# Nanobody edits against a Clostridium PA14 domain-containing protein

The target was a PA14 domain-containing protein from Clostridium, possibly a single domain of it.

Target sequence: MHRSINNVKNENIGYSEEAITNTTNNIQQDFKINIHNGKGFYETGTNNSFWSSLIITAKIFQPQNGVWDIVIRDKSKRNLVVYENHNVVHDKEISFKYKTGLKVNLIIEATWTQTKDTTLCGEISINY

The binder was a 122-residue nanobody, numbered sequentially rather than by an antibody scheme.

Starting sequence: QVQLQESGGGLVQAGGSLRLSCAASGNISSFAAAGWYRQAPGKEREFVAGITALGGTNYADSVKGRFTISRDNAKNTVYLQMNSLKPEDTAVYYCAVGYFYGKWKAEDYDYWGQGTQVTVSS

Here is the predicted structure of the unmutated complex.
Amino acid sequence: MHRSINNVKNENIGYSEEAITNTTNNIQQDFKINIHNGKGFYETGTNNSFWSSLIITAKIFQPQNGVWDIVIRDKSKRNLVVYENHNVVHDKEISFKYKTGLKVNLIIEATWTQTKDTTLCGEISINY
Amino acid sequence: QVQLQESGGGLVQAGGSLRLSCAASGNISSFAAAGWYRQAPGKEREFVAGITALGGTNYADSVKGRFTISRDNAKNTVYLQMNSLKPEDTAVYYCAVGYFYGKWKAEDYDYWGQGTQVTVSS
């Protein structure tokens, strides 16, 4: 089990367990993001070879209230923003295709307008 | 660290046009939001226009239909095309960028330019 250490301001960084990978992989991970001052992020990725396009899906399970701004970045491309959705609510699946090279290293950033700290829980799947 | 420099301001007659530029010292594609604010003497700074990393735009009601925000990633530059200018548009215009998206709130921008004066005469 690996932990991301990229957010020094957020002492609790989201965890994931990587699914077993093969040539027909669906990689699914649960995440928890500690939200501080309305912001937080989660890092995930794989060193598997990918071809053509990935289908990346994500969904928030908790909290069940609020509207989130979700930005997803490719860390291996200098944090290039590759997806954004500014109307994400509980249980709304978000999905996008992304063509990448030999590996994908994604940062999921979540913001909302509330200042109270919370834990944002959800799942992300990488399908190819 | 990013530095922002605005240019393109000046004096223009009402009904005229100006194009403001905001040149960044670094890659702006990694910032989730970029925008323009303005402040007239004796008034609070106000939102004018914003653009997200993937091109979503938002405008203050007072400038909709007259102003257009755009960006050029190859030049690391954000633009504000201002048409049909009115004396009420007179202000110092500031460019800003933010790593996180904060629904265009000024406090959520990480870097600000020094401003460029726009003066619209009647």
């Amino acid at each position: 089990m690996h932990r991301s250490i990229n957010n020094v301001k957020n002492e609790n960084i989201g965890y994931s367990e990587e699914a077993i990978t093969n040539t027909t992989n669906n990689i699914q991970q649960d995440f928890k993001i500690n939200i501080h001052n309305g912001k937080g992020f989660y890092e995930t990725g794989t060193n598997n070879s990918f071809w053509s396009s990935l289908i990346i899906t994500a969904k928030i399970f908790q909290p069940q209230n609020g509207v989130w701004d979700i930005v997803i970045r490719d860390k291996s491309k200098r944090n290039l923003v590759v997806y954004e959705n500014h109307n994400v609510v509980h249980d709304k699946e978000i999905s996008f295709k992304y063509k990448t090279g030999l590996k994908v290293n994604l940062i999921i950033e979540a913001t909302w307008t509330q200042t109270k700290d919370t834990t944002l829980c959800g799942e992300i799947s990488i399908n190819y | 660290q990013v530095q922002l420099q605005e240019s393109g301001g000046g004096l223009v007659q009402a009904g005229g046009s100006l194009r403001l530029s905001c040149a960044a010292s670094g890659n702006i594609s990694s910032f989730a939001a970029a925008g323009w604010y303005r402040q007239a003497p004796g008034k609070e700074r106000e939102f004018v226009a914003g653009i997200t990393a993937l091109g979503g735009t938002n405008y203050a009601d007072s400038v909709k239909g007259r102003f257009t925000i755009s960006r050029d990633n190859a030049k690391n530059t954000v633009y504000l095309q201002m048409n049909s200018l009115k004396p009420e548009d007179t202000a110092v215009y500031y460019c800003a960028v933010g790593y996180f998206y904060g629904k265009w709130k000024a406090e959520d921008y990480d870097y600000w330019g020094q401003g460029t004066q726009v003066t619209v005469s009647s």

The target site lay mainly on strands, where valines V71 and V81 accompanied the charged residues K39, D69, R73, E84 and E109. Loops contributed residues including H86 and T113. All structures and binding outcomes here were computed, and none was measured. Each mutant was compared with the parent sequence, the best design up to that point. Edited positions always belong to the binder.

## L54W and Y101T

L54 in CDR2 lay against target V81, Y83 and E84, with a backbone hydrogen bond to E84. Y101 in CDR3 contacted target D69 and H86, with a backbone hydrogen bond to T111. With L54W and Y101T, the complex was predicted to form far less readily. No reliable binding geometry emerged. Tryptophan may have crowded the strand, or threonine may have left the tyrosine's space unfilled.

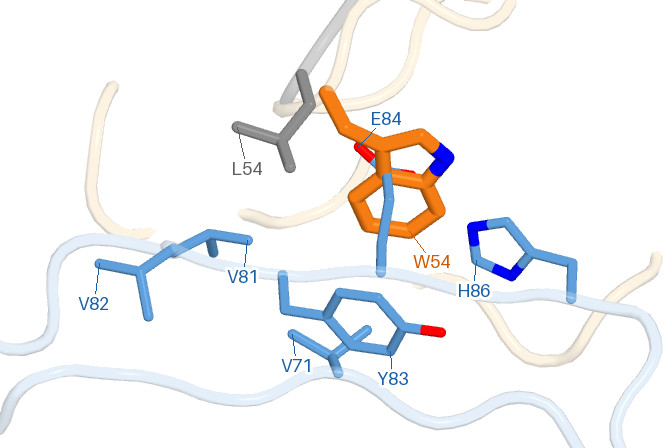
L54W near target V81, Y83 and E84, with the mutant overlaid on the parent's pose (old side chain gray, new orange, target blue). In every panel, a dashed line is a polar contact in that particular model; the discussion ignores those that don't recur across predictions.

## S30E and Y101I

S30 in CDR1 touched target N79 and made a backbone hydrogen bond to R73, while Y101 rested on D69 and H86. The S30E/Y101I mutant showed greatly reduced predicted binding. Its placement was uncertain, and either the longer, charged glutamate or the missing aromatic ring could have been responsible.

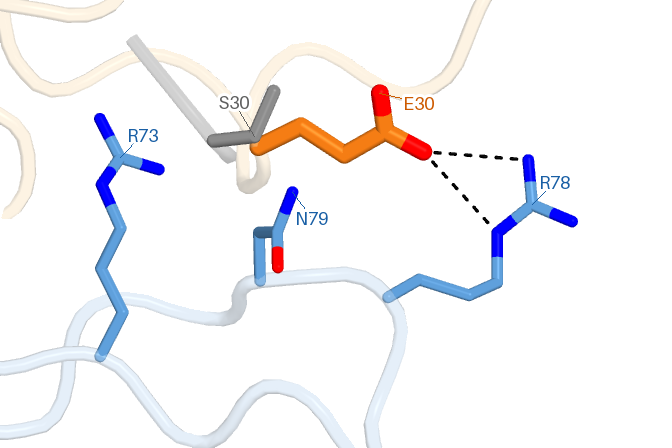
S30E near target R73, R78 and N79.

## F31G

F31 in CDR1 only grazed target R73. The predicted outcome of F31G was a large loss of affinity, with no dependable pose. So slight a contact did not explain this. The ring may have supported the loop's shape, which flexible glycine would hold poorly.

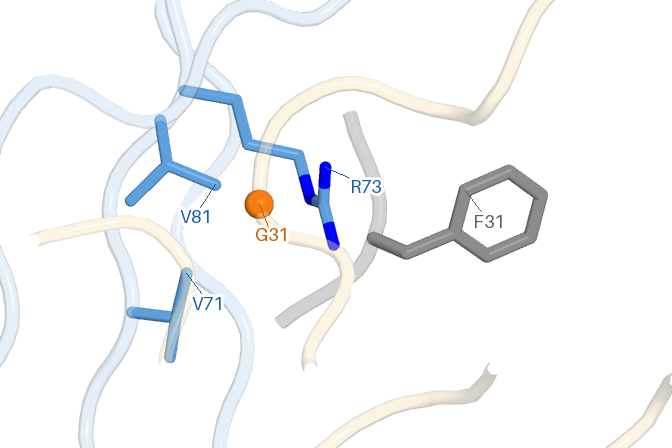
F31G near target V71, R73 and V81, with the mutant overlaid on the parent's pose.

## Y99S

Y99 in CDR3 lay against target R73 and hydrogen-bonded to it through the backbone. Carrying Y99S, the nanobody was predicted to bind more weakly than the parent sequence, and its position was unresolved. Serine keeps the backbone groups, so the likely cost was the ring, a good packing surface for arginine.

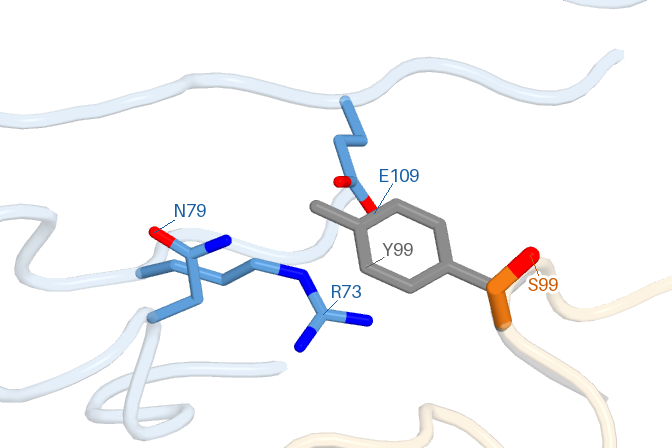
Y99S near target R73, N79 and E109.

## S30T and A32G

S30 engaged target R73 and N79, while A32, also in CDR1, just brushed R73. With S30T and A32G, the complex was expected to form much less readily. No convincing arrangement was found. Threonine's branch or glycine's flexibility may have disturbed CDR1.

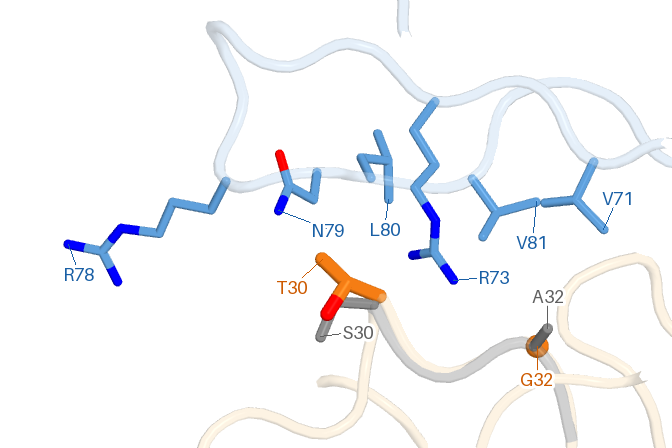
S30T and A32G near target V71, R73, N79 and V81, with the mutant overlaid on the parent's pose.

## K103R

K103 in CDR3 formed a salt bridge with target D69 and leaned on T113. The K103R mutant showed improved predicted binding and became the parent sequence. Arginine retained both contacts, so no new partner accounted for the gain. Its flat guanidinium group may pair with the aspartate better than lysine's amine does.

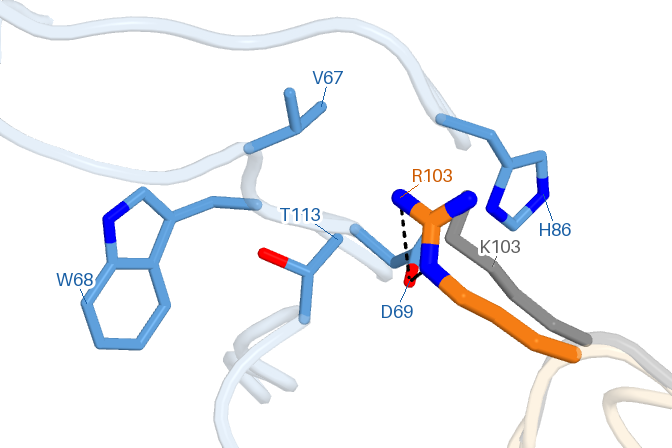
K103R near target D69, H86 and T113.

## A32Q and F100V

A32 made marginal contact with target V71 and R73, and F100 in CDR3 rested against E109. The computed result of A32Q with F100V was a large loss of affinity. The binding mode was uncertain. Glutamine may have been too large for its position, or valine too short to replace the ring.

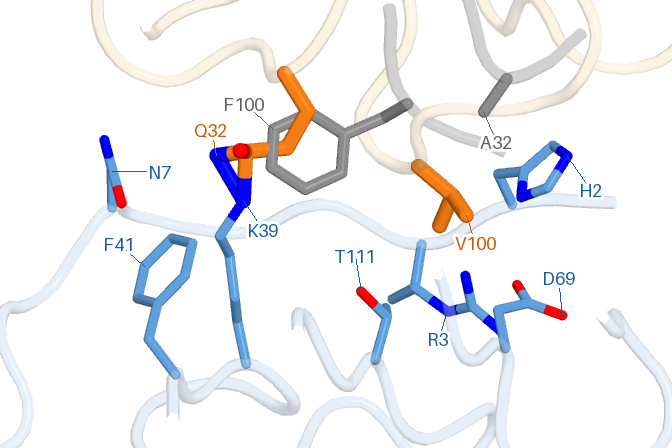
F100V and A32Q, with target residues including K39, F41, D69 and T111.

## T52Y

T52 in CDR2 hydrogen-bonded to target E84. With T52Y, the nanobody was probably a weaker binder than the parent sequence, according to the prediction. Tyrosine lay against E84 and H86 without that hydrogen bond, and binder S30 lost contact with target N79. The ring probably held its hydroxyl too far out and shifted the binder.

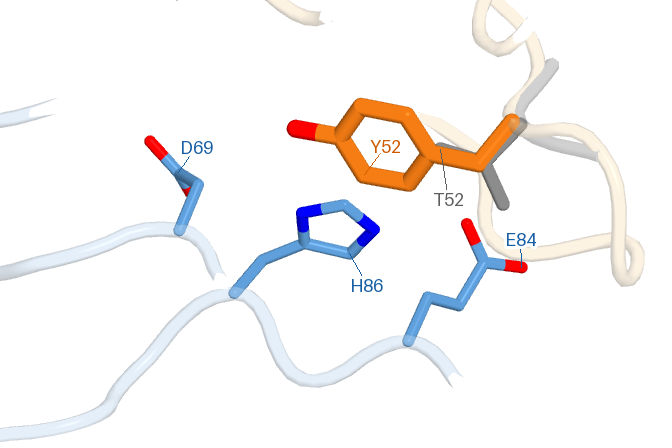
T52Y near target D69, E84 and H86.

## S30E and T52Q

S30 contacted target R73 and N79, and T52 supplied a hydrogen bond to E84. After S30E and T52Q, the complex was predicted to form far less readily, and no trustworthy pose resulted. Both edits replaced short hydroxyl side chains with longer ones, and either may have overshot its partner.

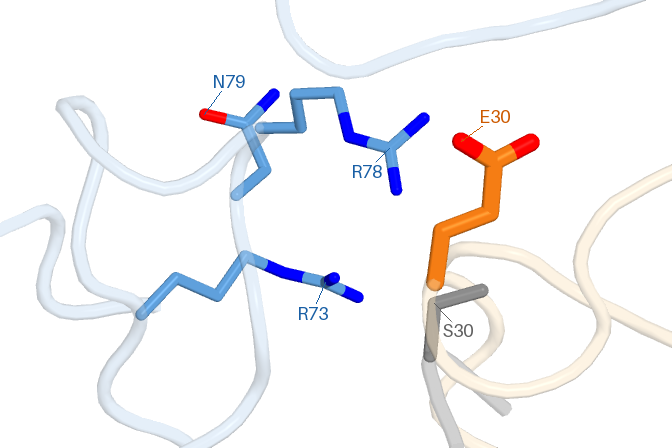
S30E near target R73, R78 and N79.

## N27Y and A53R

N27 in CDR1 lightly touched target R78, and A53 in CDR2 sat against V81. The N27Y/A53R mutant showed sharply reduced modelled binding and could not be placed reliably. A long, charged arginine plausibly fitted poorly against the valine, although N27Y may also have contributed.

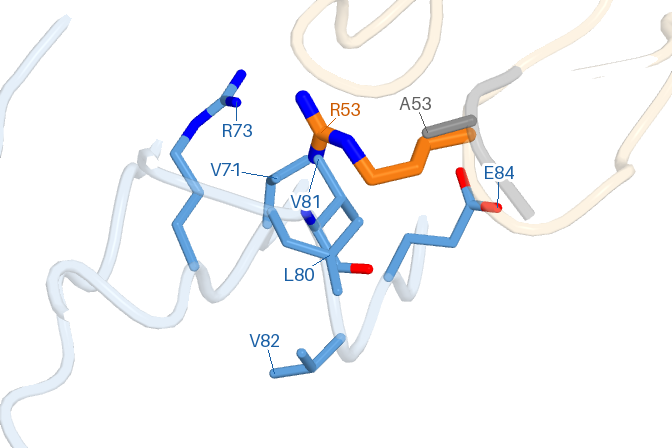
A53R near target V71, R73, V81 and E84, with the mutant overlaid on the parent's pose.

## L54Y and R103N

L54 covered target V81, Y83 and E84, while R103 paired with D69 and touched T113. The predicted outcome of L54Y with R103N was a large drop in affinity, without a settled pose. Neutral asparagine cannot form the salt bridge, and tyrosine may have been too bulky, but the effects were not separated.

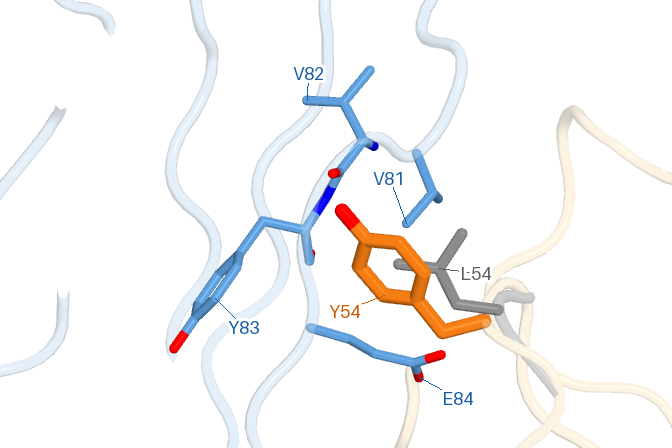
L54Y near target V81, Y83 and E84, with the mutant overlaid on the parent's pose.

## S30D

S30 touched target N79 and bonded to R73 through its backbone. Carrying S30D, the nanobody was expected to bind more weakly than the parent sequence. Aspartate kept the backbone bond, but lost N79 and formed no salt bridge with the nearby arginines. Elsewhere, binder Y101 gained a backbone hydrogen bond to target T111, and R103 gained packing against D69. These apparently did not compensate, suggesting that serine fitted this position better.

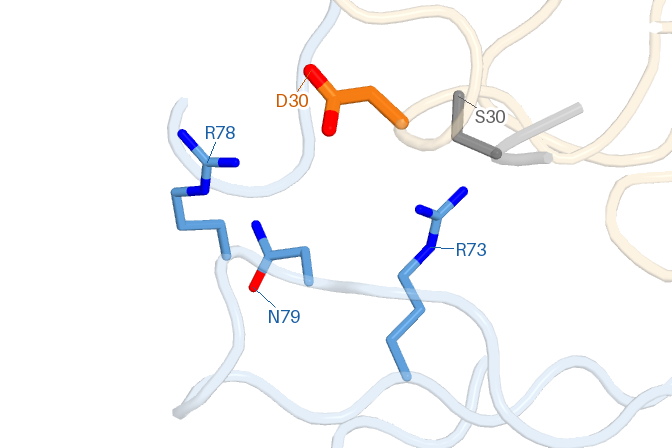
S30D near target R73, R78 and N79.

## F31N and F100M

F31 skimmed target R73, and F100 lay against E109. With F31N and F100M, the complex was computed to form much less readily. Its geometry remained uncertain. Both edits removed an aromatic ring, possibly costing loop support at position 31 or a flat contact surface at position 100.

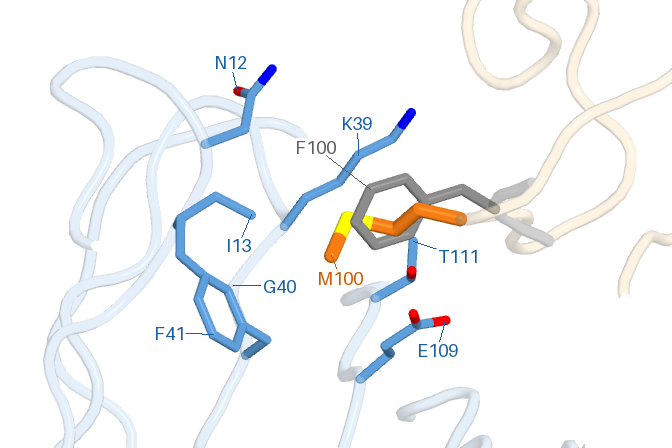
F100M near target K39, G40, E109 and T111.

## F100W

F100 rested against target E109. The F100W mutant showed improved predicted binding and became the parent sequence, retaining R103. Tryptophan contacted both K39 and E109 and hydrogen-bonded to T111. Its broader ring probably covered more of the aliphatic stems of these charged residues, and its ring NH offered a donor that phenylalanine lacks.

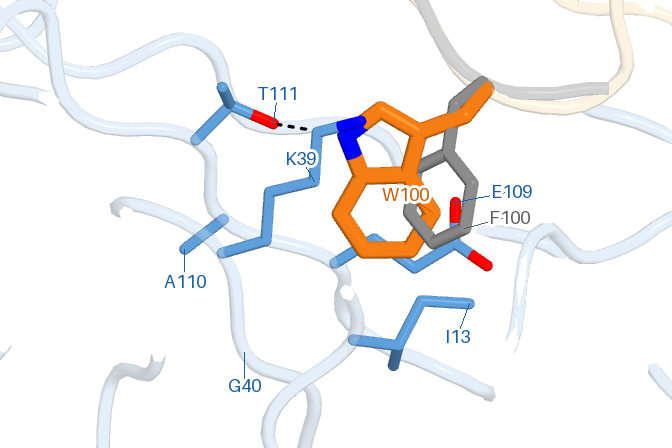
F100W near target K39, G40, E109 and T111, with the parent overlaid on the new pose.

## T52S and G102N

T52 hydrogen-bonded to target E84, whereas G102 in CDR3 had no consistent target contact. The predicted outcome of T52S with G102N was a gain of affinity, and both edits entered the parent sequence. Serine kept the E84 bond, and N102 likewise had no consistent partner. Binder R103 gained packing against target D69, while binder D108 lost its salt bridge with K39. These contacts did not clearly explain the gain, and neither edit could be credited alone.

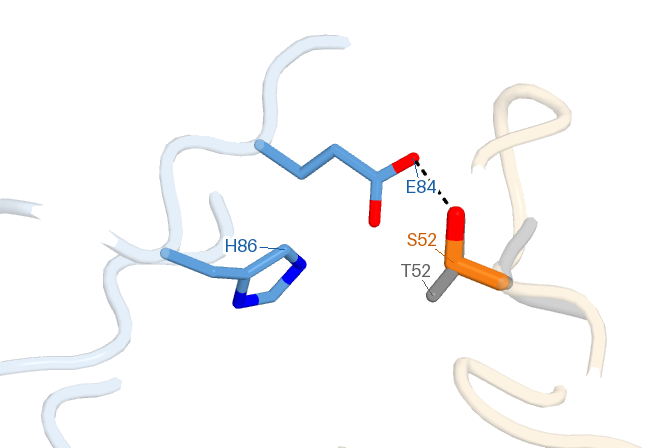
T52S near target E84 and H86.

## S29R and Y101R

S29 in CDR1 had only slight contact with target L80 and V81, and Y101 lay against D69 and H86. With S29R and Y101R, the nanobody was predicted to be a far weaker binder than the parent sequence. No credible pose emerged, despite the acidic residues near position 101. The lost ring, or a charge beside the target's hydrophobic L80 and V81, could have been the cause.

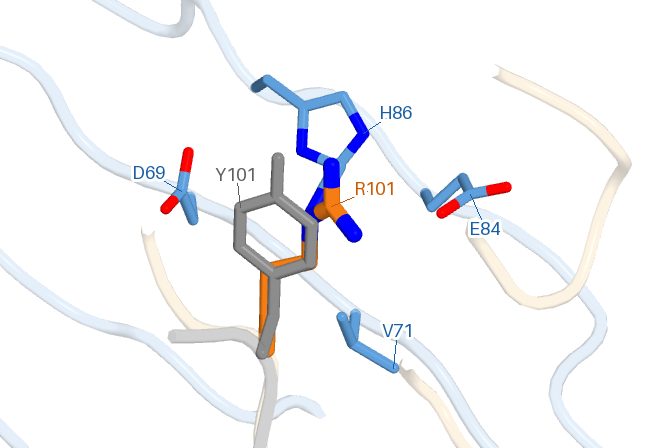
Y101R near target D69, V71, E84 and H86.

## The best design

The best design carried T52S, F100W, G102N and K103R. It had a confidently modelled interface and was predicted to bind far better than the starting nanobody.

Final sequence: QVQLQESGGGLVQAGGSLRLSCAASGNISSFAAAGWYRQAPGKEREFVAGISALGGTNYADSVKGRFTISRDNAKNTVYLQMNSLKPEDTAVYYCAVGYWYNRWKAEDYDYWGQGTQVTVSS

In this complex, binder Y99 also hydrogen-bonded to target N79 and E109, and R103 to the backbone of H86. W100 lay against target K39, G40 and E109, but its T111 hydrogen bond was absent, making packing the more consistent explanation for its benefit.

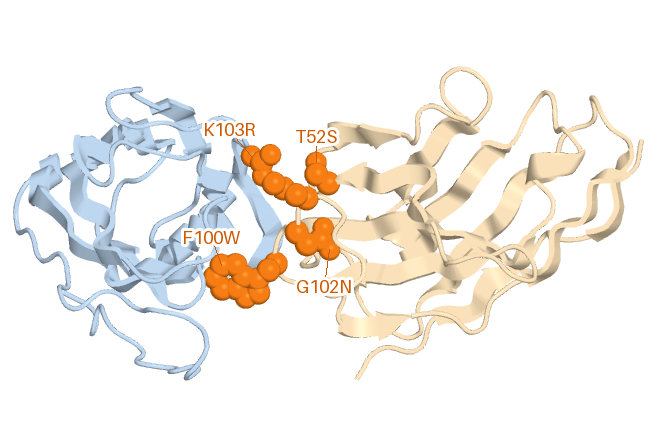
The final complex, with the target pale blue, the binder pale orange and side chains that differ from the start as orange spheres.

## What the target wants from a binder

In CDR3, the predictions favored aromatic side chains against the target's charged surface: tyrosine at binder position 99 against target R73, and tryptophan at 100 across K39 and E109. Tyrosine at 101, against D69 and H86, was also favored, although it was only replaced in double mutants. At 103, arginine was preferred to lysine for the salt bridge with target D69.

In CDR2, the predictions favored a short hydroxyl side chain at 52 for target E84, with alanine at 53 and leucine at 54 against V81. In CDR1, they favored serine at 30 beside target R73 and N79, and phenylalanine at 31 despite its slight contact.

Single edits argued against aspartate at binder position 30, glycine at 31, tyrosine at 52 and serine at 99. Bulkier residues at 53 and 54, substitutions at 32, non-aromatic residues at 100 and a neutral residue at 103 were also disfavored, with less certainty because each came with a second edit.